Scientist: What surface does this minibinder cover on the HemN C-terminal domain-containing protein from Crenobacter?

The target sequence, possibly one domain of the protein, is: MPYFVDTLIAGQQRPDEATRLRRQKFTLALLEALDECAVHGMPATLFINACTPYGLRPPDAERFLAELTGQGLIAACEGTLKITLAGQHQRAQLAAHLS

The 79-residue starting binder is: MLKKIKKMLQKTKKKLKKSVKKILASQAKLIKSQIEDLEIALKENPEDSDKLEKIDKDLSDTENALILNIKLHKVFHGN

Predicted starting complex, target first:
Amino acid sequence: MPYFVDTLIAGQQRPDEATRLRRQKFTLALLEALDECAVHGMPATLFINACTPYGLRPPDAERFLAELTGQGLIAACEGTLKITLAGQHQRAQLAAHLS
Amino acid sequence: MLKKIKKMLQKTKKKLKKSVKKILASQAKLIKSQIEDLEIALKENPEDSDKLEKIDKDLSDTENALILNIKLHKVFHGN
Repeated sequence: MPYFVDTLIAGQQRPDEATRLRRQKFTLALLEALDECAVHGMPATLFINACTPYGLRPPDAERFLAELTGQGLIAACEGTLKITLAGQHQRAQLAAHLS
Repeated sequence: MLKKIKKMLQKTKKKLKKSVKKILASQAKLIKSQIEDLEIALKENPEDSDKLEKIDKDLSDTENALILNIKLHKVFHGN
């Protein structure tokens, strides 16, 4: 069940703290991976395929990427994901908050 | 009664973690093979830049997938 995704895509009015924490950790994981992949970027299909074993189906993974893109935290160009300056700021804040 | 349901949920959790570990091991093995391919290409065809760029790109994609899977595994492993 992609419960995690429903929390991220404004489908949940009152998610519990554990769900919010898991969402924050998931966001941090992607932003950290993109920061480490800066030279080539990361194909969006790589992220989508990596999510499948954790129960995040491709349409839900695509919505998550679109949400982060809409927040200006990542950018997509020709199917390649890169972290933005705002995304790096959010990464640092999440890392400090979750440490 | 509730013990049976709890046991089923725990088996499902365990199965997912095993699947991810298998994926990580497979990616690590592929990275070793791609590094060997690059070393061979540098020795035998150092001027074939198209081949070297393709191997480098494939290696980068596999490394990025491994990095991402390690980070996702930490998220679902209770970090």

Colleague: It covers a largely hydrophobic patch of helices and loops, including the target's Phe26, Met42, Leu46, Phe47, Ala50 and Tyr54, alongside the acidic Glu32 and Glu36. The binder meets it mainly with helix 3. All structures and outcomes here are computed predictions, not laboratory measurements.

Scientist: What happens on mutating the binder's Glu63 to Phe, in helix 3?

Colleague: Predicted binding is improved, and this mutant becomes the running best. Neither side chain steadily touches the target, so direct contact does not explain the gain. Elsewhere, binder Leu72 and Val75 reach target Ala29, while binder Ser60 leaves target His40.

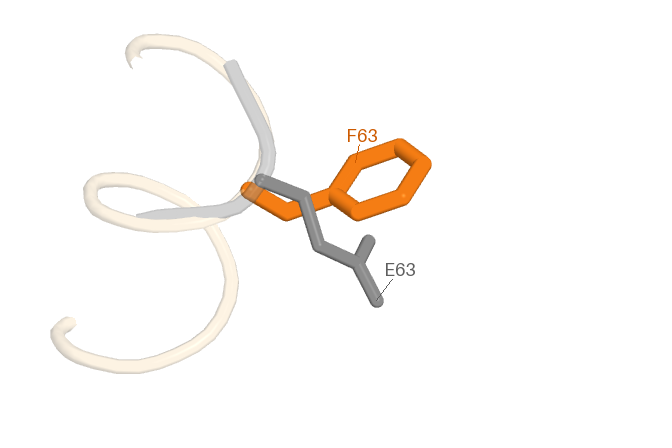
Glu63 to Phe, with the old side chain gray and the new one orange; target residues, blue in close-ups, are too distant to appear. Dashes in these pictures mark polar contacts in a single prediction; the text follows the consensus of the predictions, so the two can differ.

Scientist: What about Lys71 to Leu with Leu72 to Phe, both in helix 3?

Colleague: The pair is predicted to be severely damaging, and the binder can no longer be placed reliably. The mutations remove a salt bridge to target Glu36 and enlarge a side chain fitted against target Phe26, Ala50 and Tyr54. Crowding is plausible, but neither mutation is isolated.

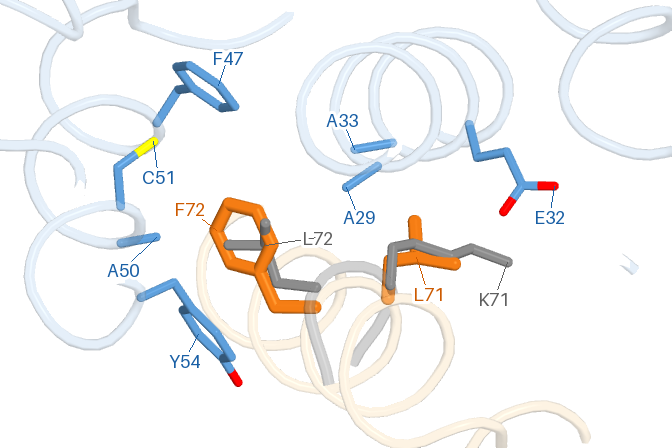
Lys71 to Leu and Leu72 to Phe, with target residues including Glu32, Ala50 and Tyr54.

Scientist: And Val20 to Glu, in the loop after helix 1, with Lys71 to Glu?

Colleague: Predicted binding is essentially unchanged, so the running best stays. Binder Glu20 only grazes target Tyr54, where valine rests against it. Binder Glu71 loses the salt bridge and sits near the like-charged target Glu32, yet still lies against target Ala29 and Ala33. The positive charge therefore seems dispensable here.

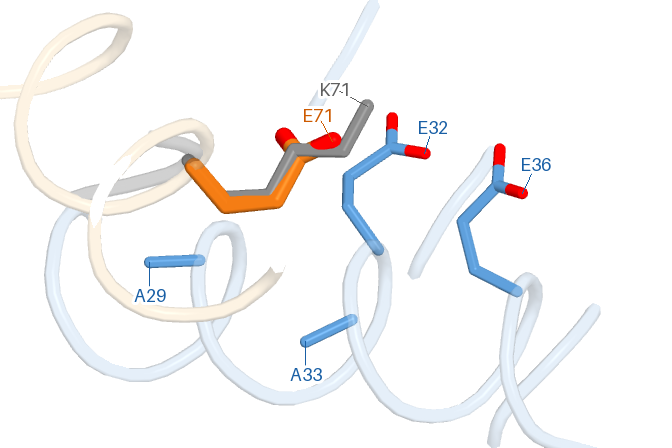
Lys71 to Glu, with target Ala29, Glu32, Ala33 and Glu36.

Scientist: How does Val20 to Ile fare with Phe63 to Arg?

Colleague: Predicted binding is reduced. Although larger than valine, isoleucine scarcely meets target Tyr54, and arginine only brushes target Glu36 and Cys37, without a salt bridge. Binder Leu68, Leu72 and Val75 also lose some packing, which may contribute.

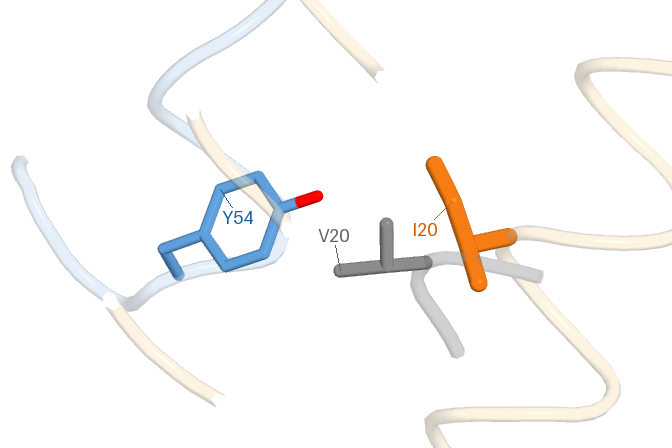
Val20 to Ile, with target Tyr54.

Scientist: What comes of Leu68 to Glu and Leu72 to Ile, in helix 3?

Colleague: Predicted binding is sharply reduced, with no dependable bound arrangement. In the running best, binder Leu68 nestles among target Ala33, Met42, Phe47 and Ala50. Burying a carboxylate there is probably costly, though the altered branching at binder position 72 may also matter.

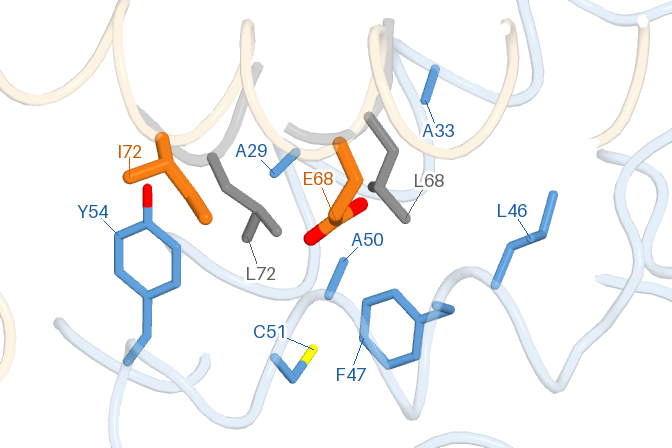
Leu68 to Glu and Leu72 to Ile, laid onto the earlier design's pose, with target residues including Phe47, Ala50 and Tyr54.

Scientist: What about Val20 to Gly, with Ala65 to Ser in helix 3?

Colleague: This mutant is predicted to be highly advantageous and becomes the running best. Glycine gives up target Tyr54, which binder Leu24 now meets. Serine keeps alanine's contact with target Leu46, and binder Leu68 gains that partner too, while binder Lys71 adds a salt bridge to target Glu32. A more flexible loop may let the binder settle differently, but the credit belongs to the pair.

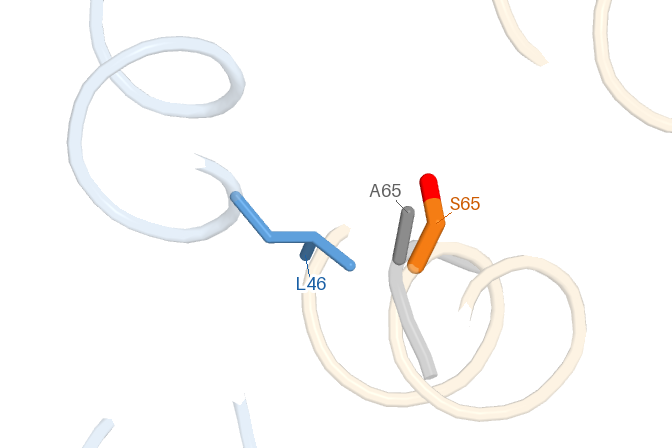
Ala65 to Ser, with target Leu46.

Scientist: And Gln27 to Val, in helix 2, with Leu68 to Ile?

Colleague: They are predicted to be strongly damaging. Valine loses glutamine's faint contact with target Pro53, and isoleucine trades target Leu46 for Ala33. Binder Leu24 and His77 also leave target Tyr54. Both new side chains branch near the backbone, which helices generally disfavor, so either could be responsible.

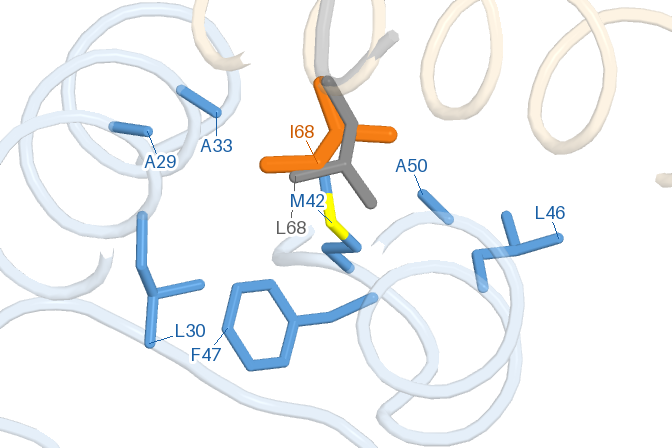
Leu68 to Ile, with target residues including Ala33, Met42, Leu46 and Phe47.

Scientist: How about Phe63 to Leu, with Phe76 to Val near the end of helix 3?

Colleague: The pair is predicted to be tolerated, with no gain, and is not kept. Leucine loses a marginal contact with target Glu36, while the smaller valine keeps target Tyr54 but loses Phe26. New hydrogen bonds from binder Asn69 to target Tyr54 may compensate.

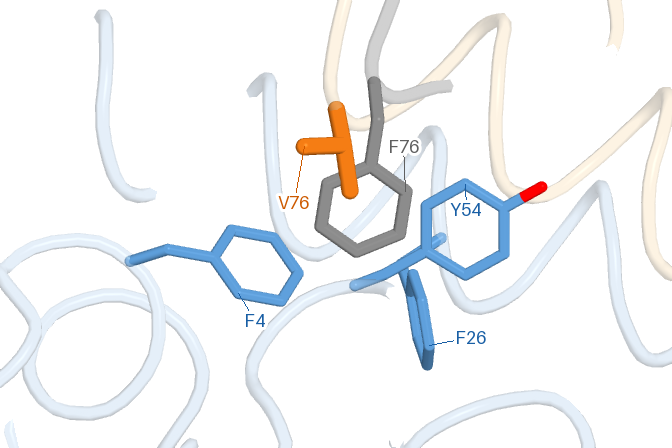
Phe76 to Val, with target Phe4, Phe26 and Tyr54.

Scientist: What does Leu68 to Lys do alone?

Colleague: Predicted binding is greatly reduced, and the binder's placement becomes uncertain. Leucine sits against target Met42, Leu46, Phe47 and Ala50, none of which offers a charged partner. Together with the glutamate mutant, this suggests that the pocket rejects either charge.

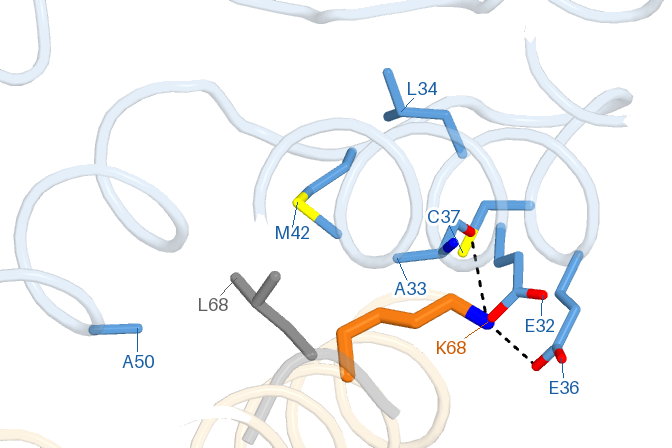
Leu68 to Lys, with target residues including Ala33, Glu36, Met42 and Ala50.

Scientist: And Gly20 to Ile with Leu24 to Asp, in the same loop?

Colleague: Predicted binding is about the same, and the running best stands. Position 20 stays clear of the target, and aspartate loses leucine's contact with target Tyr54. Binder Lys4 and Lys7 reach target Val39, perhaps offsetting that loss.

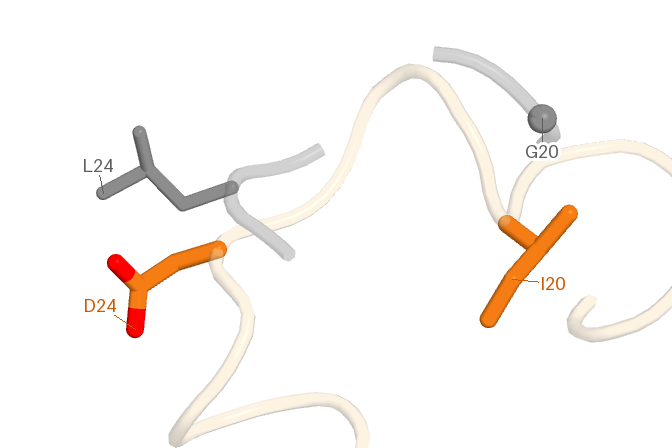
Gly20 to Ile and Leu24 to Asp, with the old binder laid onto the new pose and no target residue near enough to draw.

Scientist: What about Ala25 to Pro in helix 2, with His77 to Val in helix 3?

Colleague: The combination is predicted to be advantageous and becomes the running best. The contacts do not explain why: position 25 has no stable target partner before or after, and valine touches target Tyr54 less than histidine does.

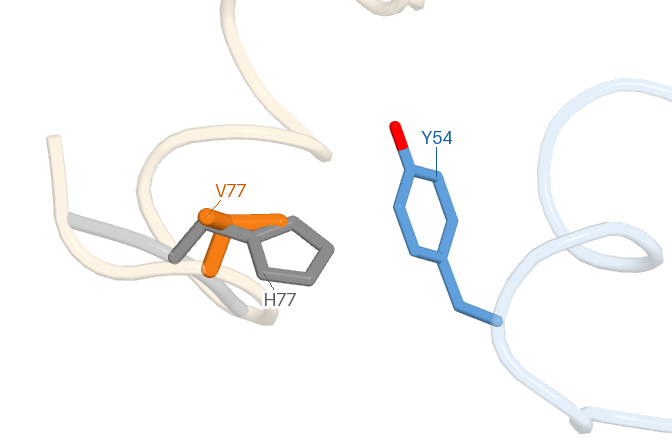
His77 to Val, with target Tyr54.

Scientist: How do Leu72 to Val and its neighbor, His73 to Lys, fare?

Colleague: Predicted binding is reduced by a wide margin. The shorter valine keeps target Ala50 and Tyr54 but misses Phe26 and Cys51, although lysine leans more closely on target Tyr54. Binder Asn64 also loses its hydrogen bonds to the target backbone at Ala38 and Gly41. An underfilled pocket may contribute.

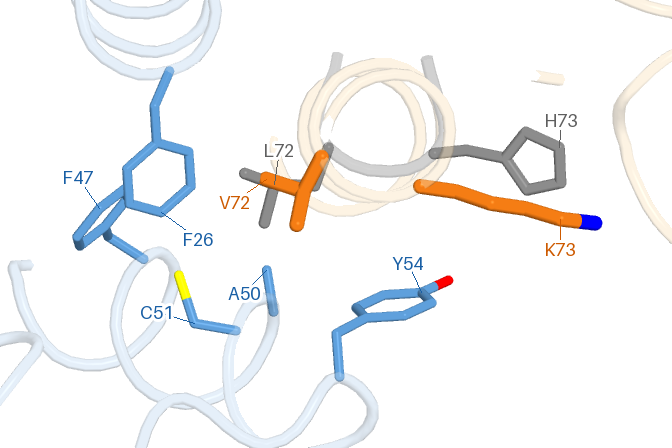
Leu72 to Val and His73 to Lys, with target Phe26, Phe47, Ala50, Cys51 and Tyr54.

Scientist: And Leu30 to Lys in helix 2, with Asn69 to Gln in helix 3?

Colleague: This mutant is predicted to be very damaging. Contacts explain little, since position 30 has no lasting target contact and position 69 only skims the target either way, though binder Asn64 loses target Cys37. Lysine might disturb the binder's own packing, but that is conjecture.

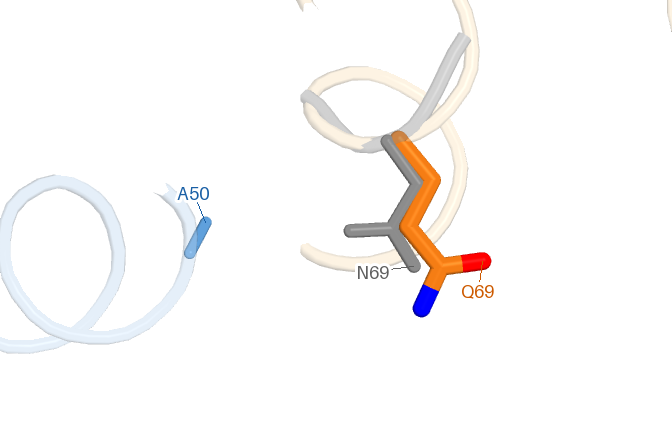
Asn69 to Gln, with target Ala50.

Scientist: What follows from Leu24 to Met, with Lys51 to Met in helix 3?

Colleague: Predicted binding is reduced. Neither methionine engages the target steadily, and leucine's light contact with target Pro53 and Tyr54 disappears. Binder Lys7 and Met8 reach target Val39, while binder Ser60 and Asn64 lose target His40 and Cys37, respectively. That suggests a less favorable seating.

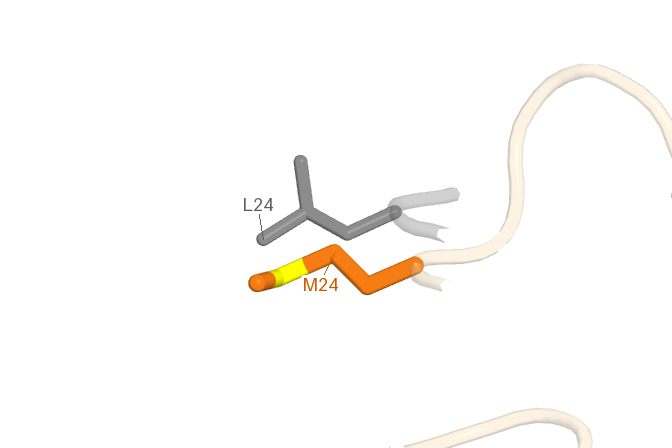
Leu24 to Met, with the old binder laid onto the new pose and no target residue near enough to draw.

Scientist: How about Ser60 to Asn with Lys71 to Arg, both in helix 3?

Colleague: They are predicted to be heavily damaging. Yet asparagine keeps target His40 and adds Ala38, and arginine preserves the salt bridges to target Glu32 and Glu36. Binder Asn64 loses target Cys37, but that also happens in a tolerated mutant, so the contacts leave this drop unexplained.

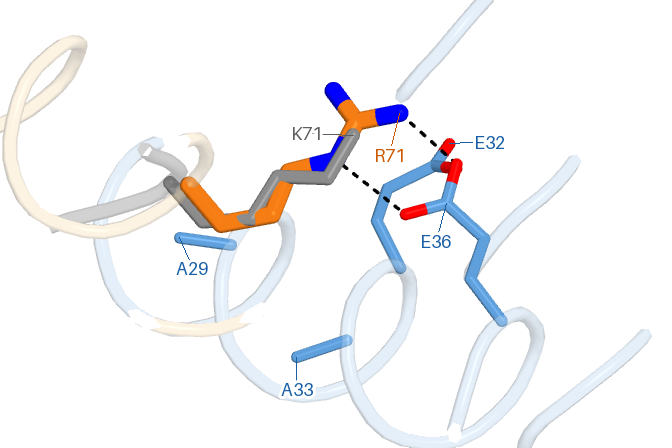
Lys71 to Arg, with target Ala29, Glu32, Ala33 and Glu36.

Scientist: And Asn64 to His with Lys71 to Tyr, along the same helix?

Colleague: Predicted binding is reduced. Histidine touches target Cys37 and Leu46 but lacks asparagine's hydrogen bonds to the target backbone at Ala38 and Gly41. Tyrosine replaces the salt bridges with a hydrogen bond to target Glu36. Either change could contribute.

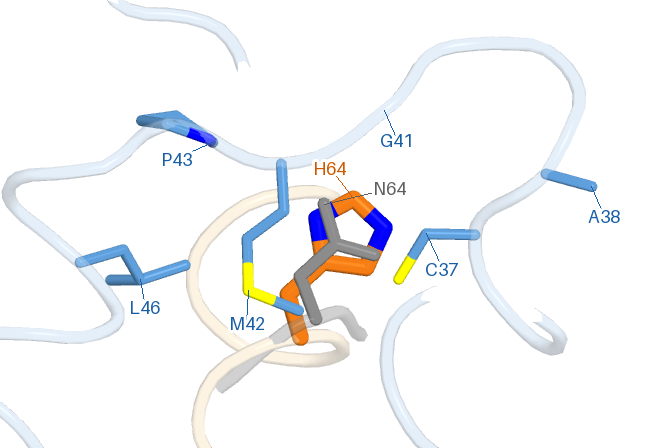
Asn64 to His, with target residues including Cys37, Ala38, Gly41 and Leu46.

Scientist: Which design is best overall?

Colleague: It carries Val20 to Gly, Ala25 to Pro, Glu63 to Phe, Ala65 to Ser and His77 to Val. Predicted binding is greatly improved over the start, and the modelled interface is confident.

Its sequence is: MLKKIKKMLQKTKKKLKKSGKKILPSQAKLIKSQIEDLEIALKENPEDSDKLEKIDKDLSDTFNSLILNIKLHKVFVGN

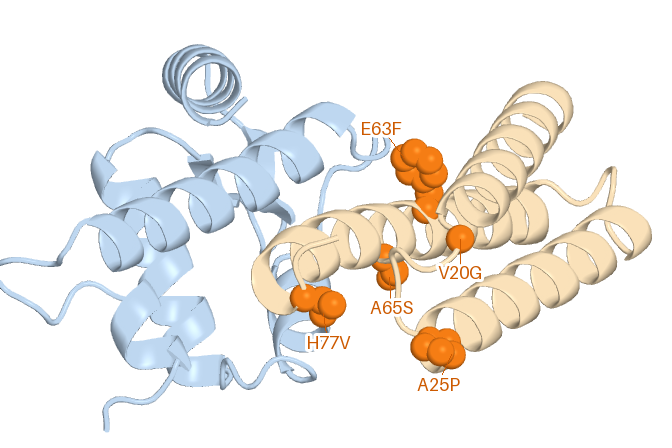
The whole final complex, with the target pale blue, the binder pale orange and side chains that differ from the start as orange spheres.

Scientist: So what does this target want from a binder?

Colleague: The predictions favor a helix with a closely fitted hydrophobic face. Binder Leu68 fills the pocket formed by target Met42, Leu46, Phe47 and Ala50, and binder Leu72 meets target Phe26, Ala50, Cys51 and Tyr54. Binder Ile67, Val75 and Phe76 extend that face, although valine at 76 is tolerated in one pairing. At binder position 63, phenylalanine is favored over glutamate, and in the final design it rests on target Cys37 and Ala38.

Polar contacts border this face. Binder Asn64 offers an amide to the target's loop backbone, binder Asp56 and Ser60 meet target His40, and binder Lys15 and Lys71 pair with the target's acidic patch, though the charge at 71 appears negotiable. A glycine at binder position 20 is favored together with serine at 65, as is proline at 25 with valine at 77.

The clearest thing to avoid is charge at binder position 68. Every mutant replacing Leu68 or Leu72 has much lower predicted binding, even with another hydrophobic residue there. Most also carry a second mutation, but the predictions favor keeping leucine at both.